Researcher: The target is the TrpR-like protein YerC/YecD from Bacillota.

Target sequence: MNGVQSKLKGKDLDFLFEAILKLEDINECYNFFEDICTISELKALAQRLHVAKMLREKKTYTEIAEETKASTATISRVNRCLNYGADGYNNILNRLDEK

Starting binder sequence: SEFEDIDAAQDRVYQQNPSLFRRFDAALDAFEAGEGAGGGGTPEARENRAIIRQFARVIRRQARESDSPHVKRFYNKQIRELEAALRQ

The two are predicted to dock like this:
Amino acid sequence: MNGVQSKLKGKDLDFLFEAILKLEDINECYNFFEDICTISELKALAQRLHVAKMLREKKTYTEIAEETKASTATISRVNRCLNYGADGYNNILNRLDEK
Amino acid sequence: SEFEDIDAAQDRVYQQNPSLFRRFDAALDAFEAGEGAGGGGTPEARENRAIIRQFARVIRRQARESDSPHVKRFYNKQIRELEAALRQ
């Protein structure tokens, strides 16, 4: 979406996102995120994306909790992002589905 | 269906309490950032716990008022998760 500006926009986050945009394959992603994240932080990011994918597939909340180990608070928060958020999940998941 | 019942219930709670959701999400973020070490005494920690308890009361009411067994099970599980977190 052209022209959309996050309330969080700033030099530090812009630098981070430009660095992420330079990653070219999965090995580079592992290297960068293992350096910059704790294991717990990285697993939490992956869990939220997995939850978002399952919610778009309209899986039951029981199935989502069992497969992802996410709390219901996490599932609810991801669902709110899908319904009322910035479309970040929807846009990236659409691109992943195109392959 | 389970998904539709739960999605509609969450939308109703959100529409009726929009500022509470932002406060709840922030309180959970602060709670998790505290790593459990600061969980006891600060005014900020007490306020965050109160916000979480307020949210639990709202969803408990929704569970009681719902005719859907799916909604009841979902919110009751969420309440148990929140209460367990508050005990830490």
């Amino acid at each position: 979406m052209n022209g959309v500006q996050s309330k969080l926009k700033g030099k530090d986050l812009d630098f981070l996102f430009e660095a992420i945009l330079k990653l070219e394959d999965i090995n580079e992603c592992y290297n960068f995120f293992e350096d910059i994240c704790t294991i717990s932080e990285l697993k939490a990011l992956a869990q939220r994306l997995h939850v978002a994918k399952m919610l778009r597939e309209k899986k039951t909340y029981t199935e989502i909790a069992e497969e992802t180990k996410a709390s219901t608070a996490t599932i609810s928060r991801v669902n709110r992002c899908l319904n009322y958020g910035a479309d970040g999940y929807n846009n990236i998941l659409n691109r992943l589905d195109e392959k | 269906s389970e998904f539709e019942d739960i999605d509609a219930a969450q939308d109703r709670v959100y529409q009726q309490n929009p500022s509470l959701f932002r406060r709840f999400d922030a309180a959970l973020d602060a709670f998790e950032a505290g790593e459990g070490a600061g969980g006891g005494g600060t005014p900020e920690a007490r306020e965050n716990r109160a916000i979480i308890r307020q949210f639990a009361r709202v969803i408990r009411r929704q569970a009681r008022e719902s005719d859907s067994p799916h909604v009841k099970r979902f919110y009751n599980k969420q309440i148990r998760e929140l209460e367990a977190a508050l005990r830490q």

All structures and binding outcomes here are computed predictions, not laboratory measurements.

Binder E81, in helix 4, rests against target S71 and T72 and hydrogen-bonds to both the backbone and side chain of T72. With E81T, is the predicted complex more or less stable?

Modeller: Far less stable, so the starting design stays. No reliable pose emerges to show the new contacts. Threonine can hydrogen-bond, but it probably lacks the reach or charge that suits glutamate to target T72.

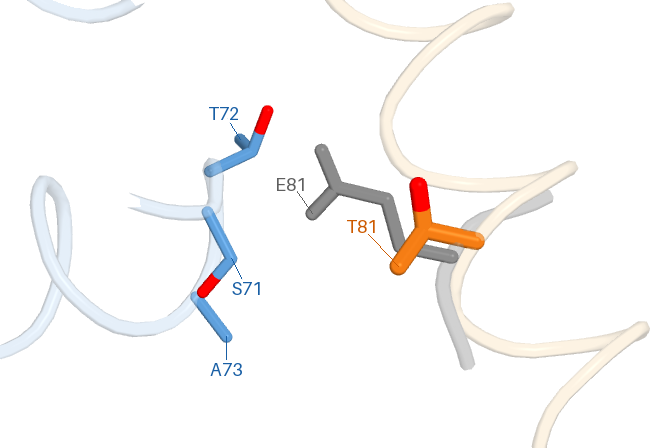
Binder E81T is shown with the old side chain in gray, the new one in orange, and target S71, T72 and A73 in blue. Only one of the repeated predictions is pictured each time, with dashes for its possible hydrogen bonds; a bond that most other predictions lack is treated as absent in the text.

Researcher: In binder helix 1, Q10 hydrogen-bonds to target Y61 and S76, and D11 to target Y84. Weaker or stronger: the binder with Q10Y and D11W?

Modeller: Predicted weaker, and neither is kept. The binder's placement becomes uncertain. Two bulky rings may fit poorly where smaller polar groups make hydrogen bonds, though their separate effects are unknown.

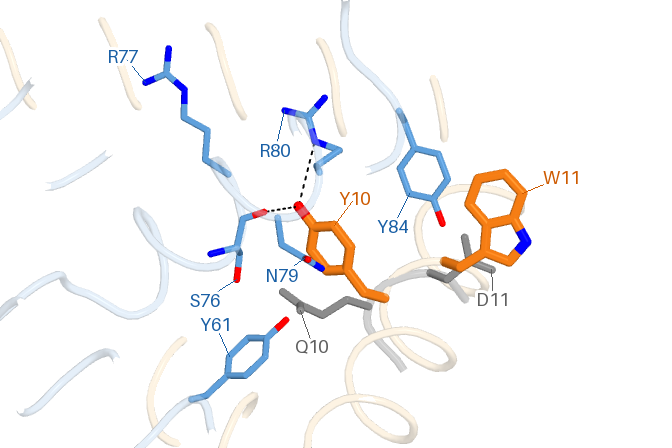
Binder Q10Y and D11W are shown with target Y61, S76, R77, N79, R80 and Y84.

Researcher: E81N replaces the binder glutamate that meets target S71 and T72. In which direction does predicted binding move, if any?

Modeller: Sharply downward, so E81 remains. There is no dependable pose to inspect. Like threonine, asparagine is shorter than glutamate and neutral, which suggests that polarity alone is not enough here.

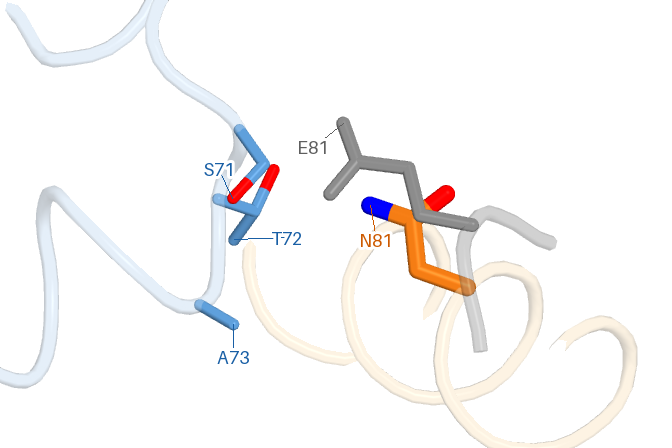
Binder E81N is shown with target S71, T72 and A73.

Researcher: Binder F21, in helix 2, lies against target R80. Would F21V count as affinity-maturing?

Modeller: Yes, predicted affinity rises, and this becomes the best design so far. Valine still touches target R80, while binder Y14 loses its packing there and binder D25 loses its salt bridge to target R77. These contacts don't explain the gain.

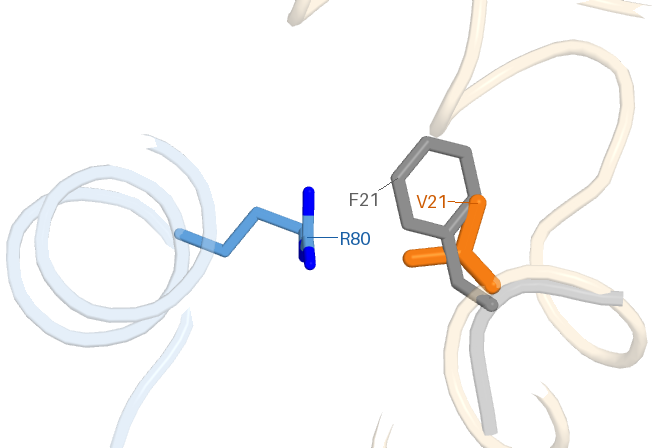
Binder F21V is shown with target R80.

Researcher: Binder F55 and A56, in helix 3, have no consistent contact with the target. If F55Y and A56I go in, is the complex more or less stable?

Modeller: More stable in the prediction, so both join F21V. Binder Y55 only grazes target R80, and binder I56 makes no lasting contact. Elsewhere, binder L28 and Q78 now pack against target A73. The pair may adjust how the binder's helices sit together, but neither can be credited alone.

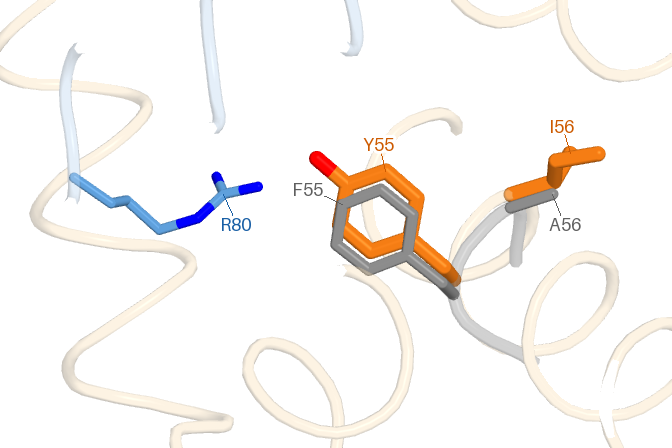
Binder F55Y and A56I are shown with target R80.

Researcher: Binder D25, in helix 2, touches target R77 and forms a salt bridge with R80. Binder F74, in helix 4, lies against target Y61 and T72. Is binding weaker or stronger with D25E and F74G?

Modeller: It is predicted to be much weaker, and both are dropped. No clear pose results. Glycine removes the ring and tends to destabilize helices, a plausible cause, though the longer acid at position 25 could contribute.

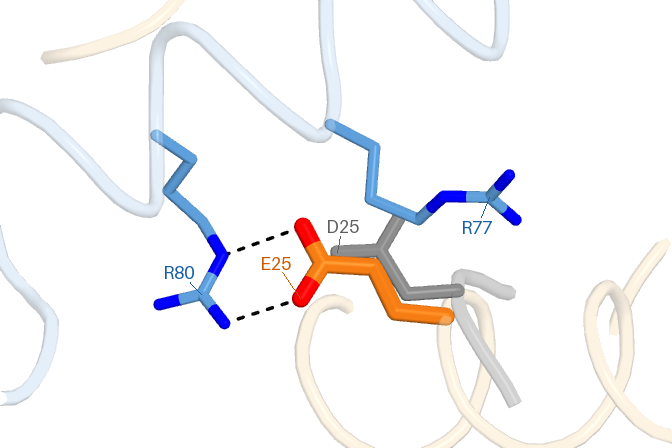
Binder D25E is shown with target R77 and R80.

Researcher: F74Q changes only that binder ring beside target Y61 and T72. Which way does binding go?

Modeller: Steeply downward in the prediction, so F74 stays. Glutamine touches target Y61 but not T72. Binder Q78 also loses its hydrogen bonds to target T72, and binder F3 its packing on target Y61. The ring seems to support the contacts around it.

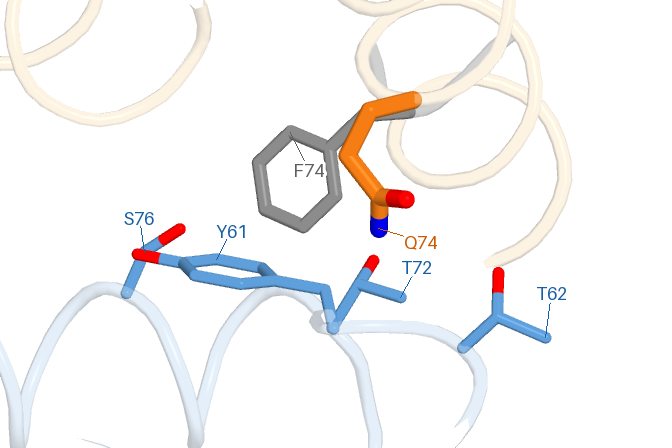
Binder F74Q is shown with target Y61, T62, T72 and S76.

Researcher: Binder D11 hydrogen-bonds to target Y84. Would D11N mature affinity?

Modeller: No, predicted affinity stays about flat, and D11 is retained. Asparagine also bonds to target Y84, so the negative charge appears dispensable.

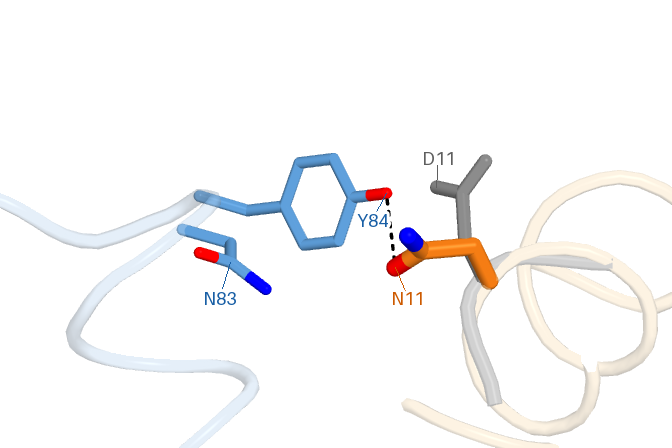
Binder D11N is shown with target N83 and Y84.

Researcher: Binder Q78, in helix 4, hydrogen-bonds to target S76 and to the backbone and side chain of T72, while packing against T72 and A73. Does Q78E make the complex more or less stable?

Modeller: Less stable, as modelled, so it is set aside. Glutamate keeps the packing but loses those hydrogen bonds. Binder K77 also leaves target T72, although binder Q10 gains a bond to target N79. The site probably needs the amide's hydrogen-bond donor, which a carboxylate lacks.

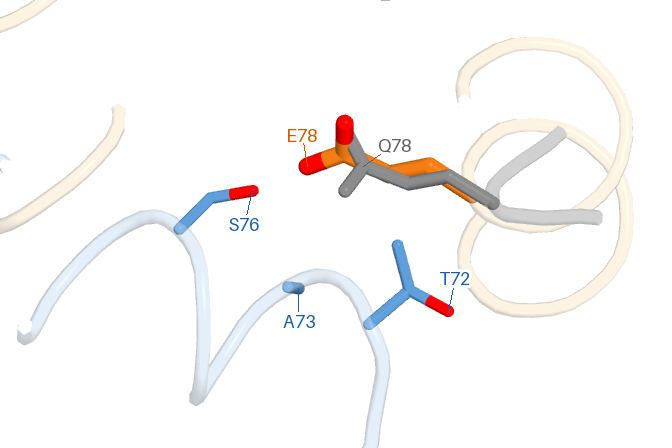
Binder Q78E is shown with target T72, A73 and S76.

Researcher: Binder E81 still touches target S71 and hydrogen-bonds to T72. Weaker or stronger with E81L?

Modeller: Far weaker by prediction, leaving the best design so far unchanged. The pose is unresolved, but leucine's side chain cannot hydrogen-bond. Together with threonine and asparagine, it points to a need for glutamate's long reach and acidic tip.

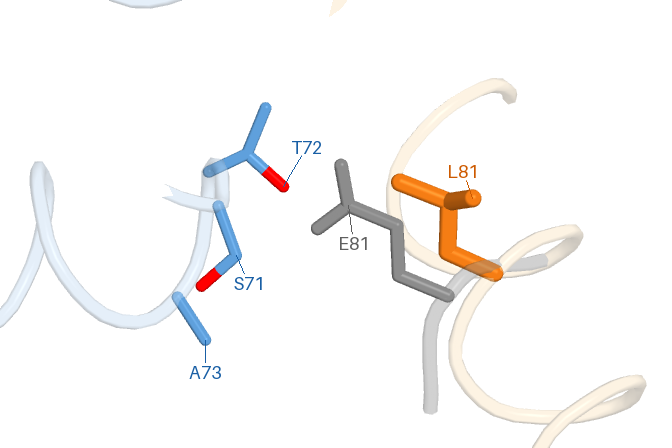
Binder E81L is shown with target S71, T72 and A73.

Researcher: Binder F3, in helix 1, nestles against target L55, K58 and Y61, and binder V21 touches target R80. For the variant with F3N and V21F, what is the direction of any change?

Modeller: There is essentially none in predicted binding, and the pair is not adopted. Binder N3 touches target Y61 and hydrogen-bonds to the backbone of K58, K59 and Y61, while binder F21 meets target R80. Binder D7 switches its bonding from target N79 and N83 to Y61, and the backbone of binder Q78 gains a bond to target T72. Since valine is favored at 21 in the earlier comparison, F3N may offset its reversal, but no variant isolates that.

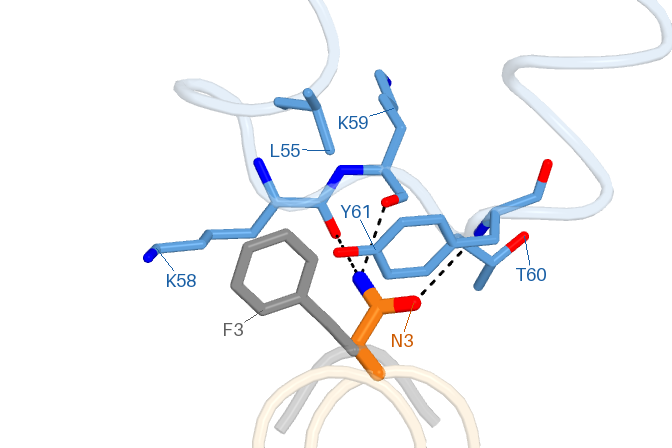
Binder F3N is shown with target L55, K58, K59, T60 and Y61.

Researcher: In the best design so far, binder D7, in helix 1, hydrogen-bonds to target N79 and N83. Is D7I an affinity-maturing substitution?

Modeller: No, it erodes predicted affinity and is discarded. Isoleucine trades those bonds for packing against target Y61, and binder F3 loses touch with target L55 and Y61. A branched, nonpolar group may crowd this corner.

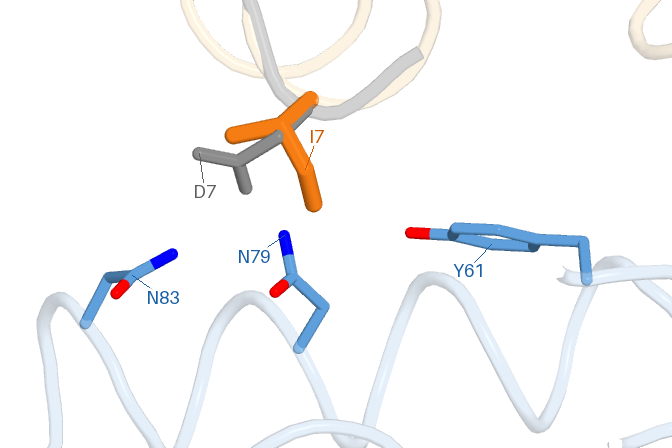
Binder D7I is shown with target Y61, N79 and N83.

Researcher: If D7S replaces that same partner of target N79 and N83, is the complex more or less stable?

Modeller: Far more stable in the prediction, so D7S enters the best design so far. Serine hydrogen-bonds to target Y61 instead, and binder E2 and Q10 gain packing against that ring. A small polar side chain probably lets helix 1 settle more snugly around it.

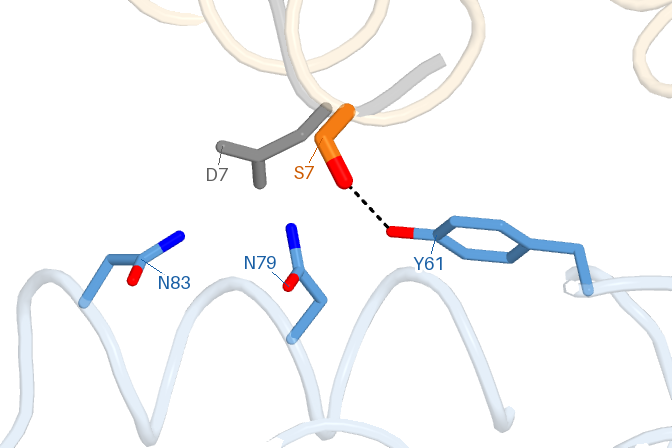
Binder D7S is shown with target Y61, N79 and N83.

Researcher: With S7 in place, binder F74 still contacts target Y61 and T72. Weaker or stronger: F74Q in this setting?

Modeller: Much weaker again, as computed, and it is not kept. Glutamine retains only the contact with target Y61. Binder E2 loses its packing on target Y61 and its bonds to the backbone of Y61 and T62, while binder Q10 gains a bond to target N79. The serine apparently cannot make up for the missing ring.

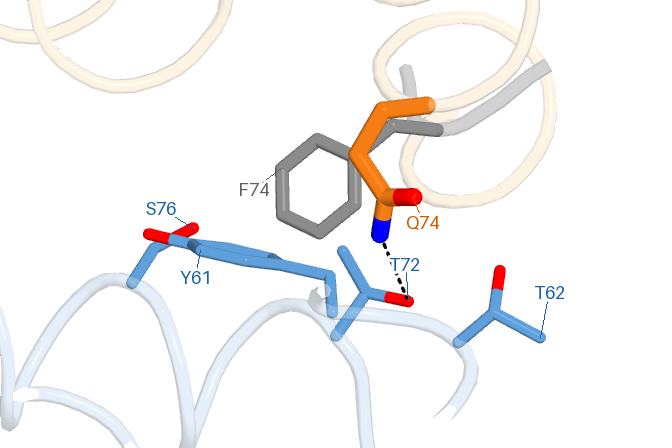
Binder F74Q is shown with target Y61, T62, T72 and S76.

Researcher: F74L puts leucine in place of the same ring against target Y61 and T72. Which way does predicted binding shift?

Modeller: Far downward, so phenylalanine stays. Leucine touches both target residues, yet binder E2 loses the same contacts as with glutamine. Being hydrophobic seems insufficient, and the ring's size and flat shape probably matter.

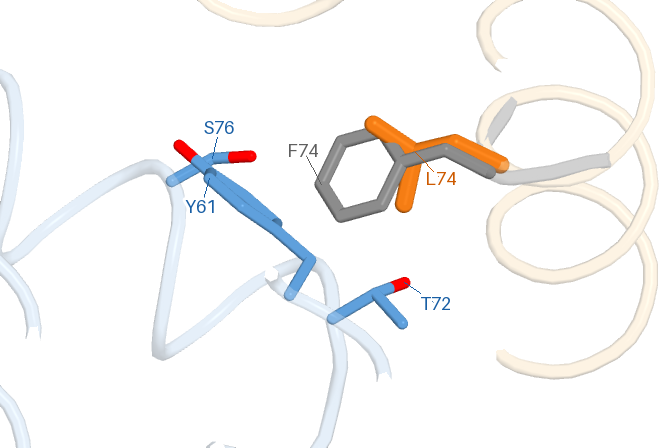
Binder F74L is shown with target Y61, T72 and S76.

Researcher: Binder Y14, in helix 1, currently rests on target R80 and Y84, while binder F24, in helix 2, just brushes target A73 and R80. Would Y14Q with F24Y mature affinity?

Modeller: No, expected affinity falls, and neither is carried forward. Binder Q14 contacts only target Y84, while binder Y24 keeps the same glancing contacts. The binder also loses contacts from Q10, L28 and E32 to target Y61, A73 and T74 respectively, though its E81 gains a bond to the backbone of target A73. Removing a ring from beside the arginine may be the cost, but the two substitutions cannot be separated.

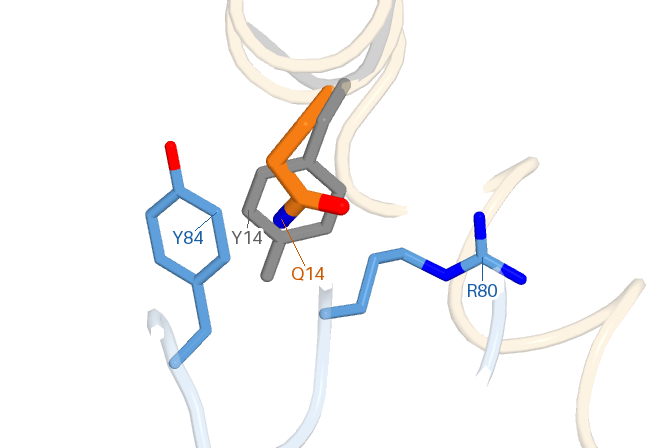
Binder Y14Q is shown with target R80 and Y84.

Researcher: Binder S7 hydrogen-bonds to target Y61. With S7E, is the complex more or less stable?

Modeller: Less stable by prediction, so serine remains. Glutamate bonds to both target Y61 and N79, but binder E2 no longer packs against target Y61. Small size seems to count for more here than an added hydrogen bond.

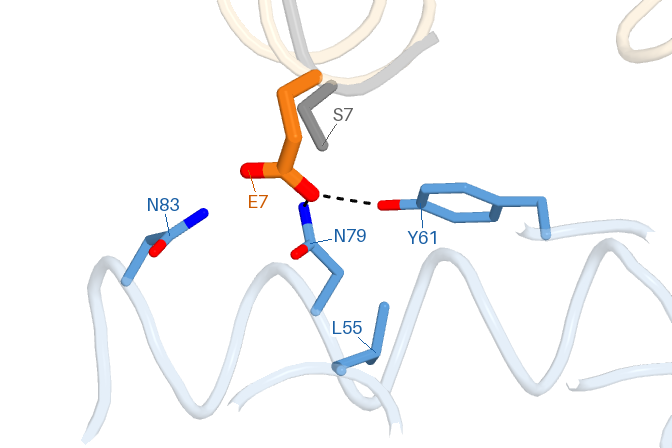
Binder S7E is shown with target L55, Y61, N79 and N83.

Researcher: Binder Q78 bonds to target T72 and S76 and lies against T72 and A73. Weaker or stronger with Q78H?

Modeller: Predicted weaker, so Q78 stays. Histidine keeps the packing and the bond to the side chain of target T72, but loses those to its backbone and to S76. Binder E2 and Q10 stop packing on target Y61, as does binder L28 on target A73. The rigid ring probably cannot match the amide's bonding geometry.

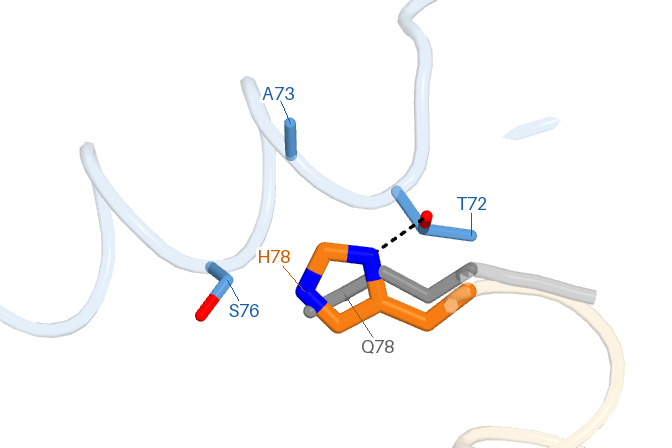
Binder Q78H is shown with target T72, A73 and S76.

Researcher: Which design is best overall?

Modeller: The one carrying D7S, F21V, F55Y and A56I, which is predicted to bind far better than the start and has a confidently modelled interface.

Final binder sequence: SEFEDISAAQDRVYQQNPSLVRRFDAALDAFEAGEGAGGGGTPEARENRAIIRQYIRVIRRQARESDSPHVKRFYNKQIRELEAALRQ

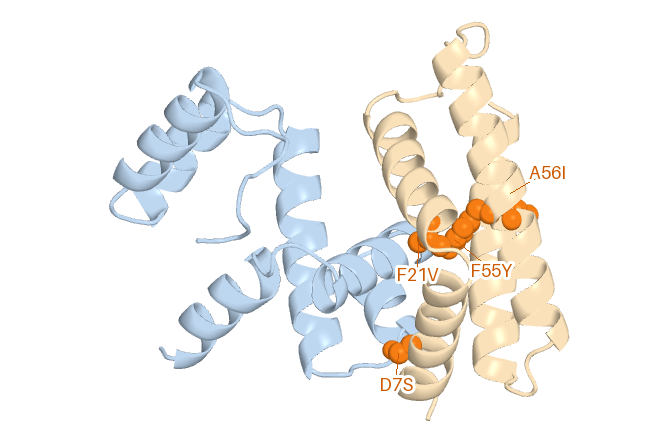
The whole final complex is shown with the target in pale blue, the binder in pale orange, and the side chains that differ from the start as orange spheres.

Researcher: What does this target want from a binder?

Modeller: The predictions favor a precise fit between binder helix 4 and the area around target T72. That means glutamate at 81 and glutamine at 78 for hydrogen bonds, and phenylalanine at 74 to span target Y61 and T72.

In helix 1, they favor a small polar serine at 7, with binder E2, F3, I6 and Q10 gathered around target Y61. Position 11 accepts aspartate or asparagine opposite target Y84. Target R77 and R80 are met by binder acids D29 and D25, with binder Y14 and V21 also against R80. Valine does better than phenylalanine at 21, and binder Y55 and I56 help as a pair despite little direct contact.

The predictions argue against shorter, neutral side chains at 81, losing the ring at 74, glutamate or histidine at 78, larger residues at 7, and bulky aromatics at 10 and 11 together.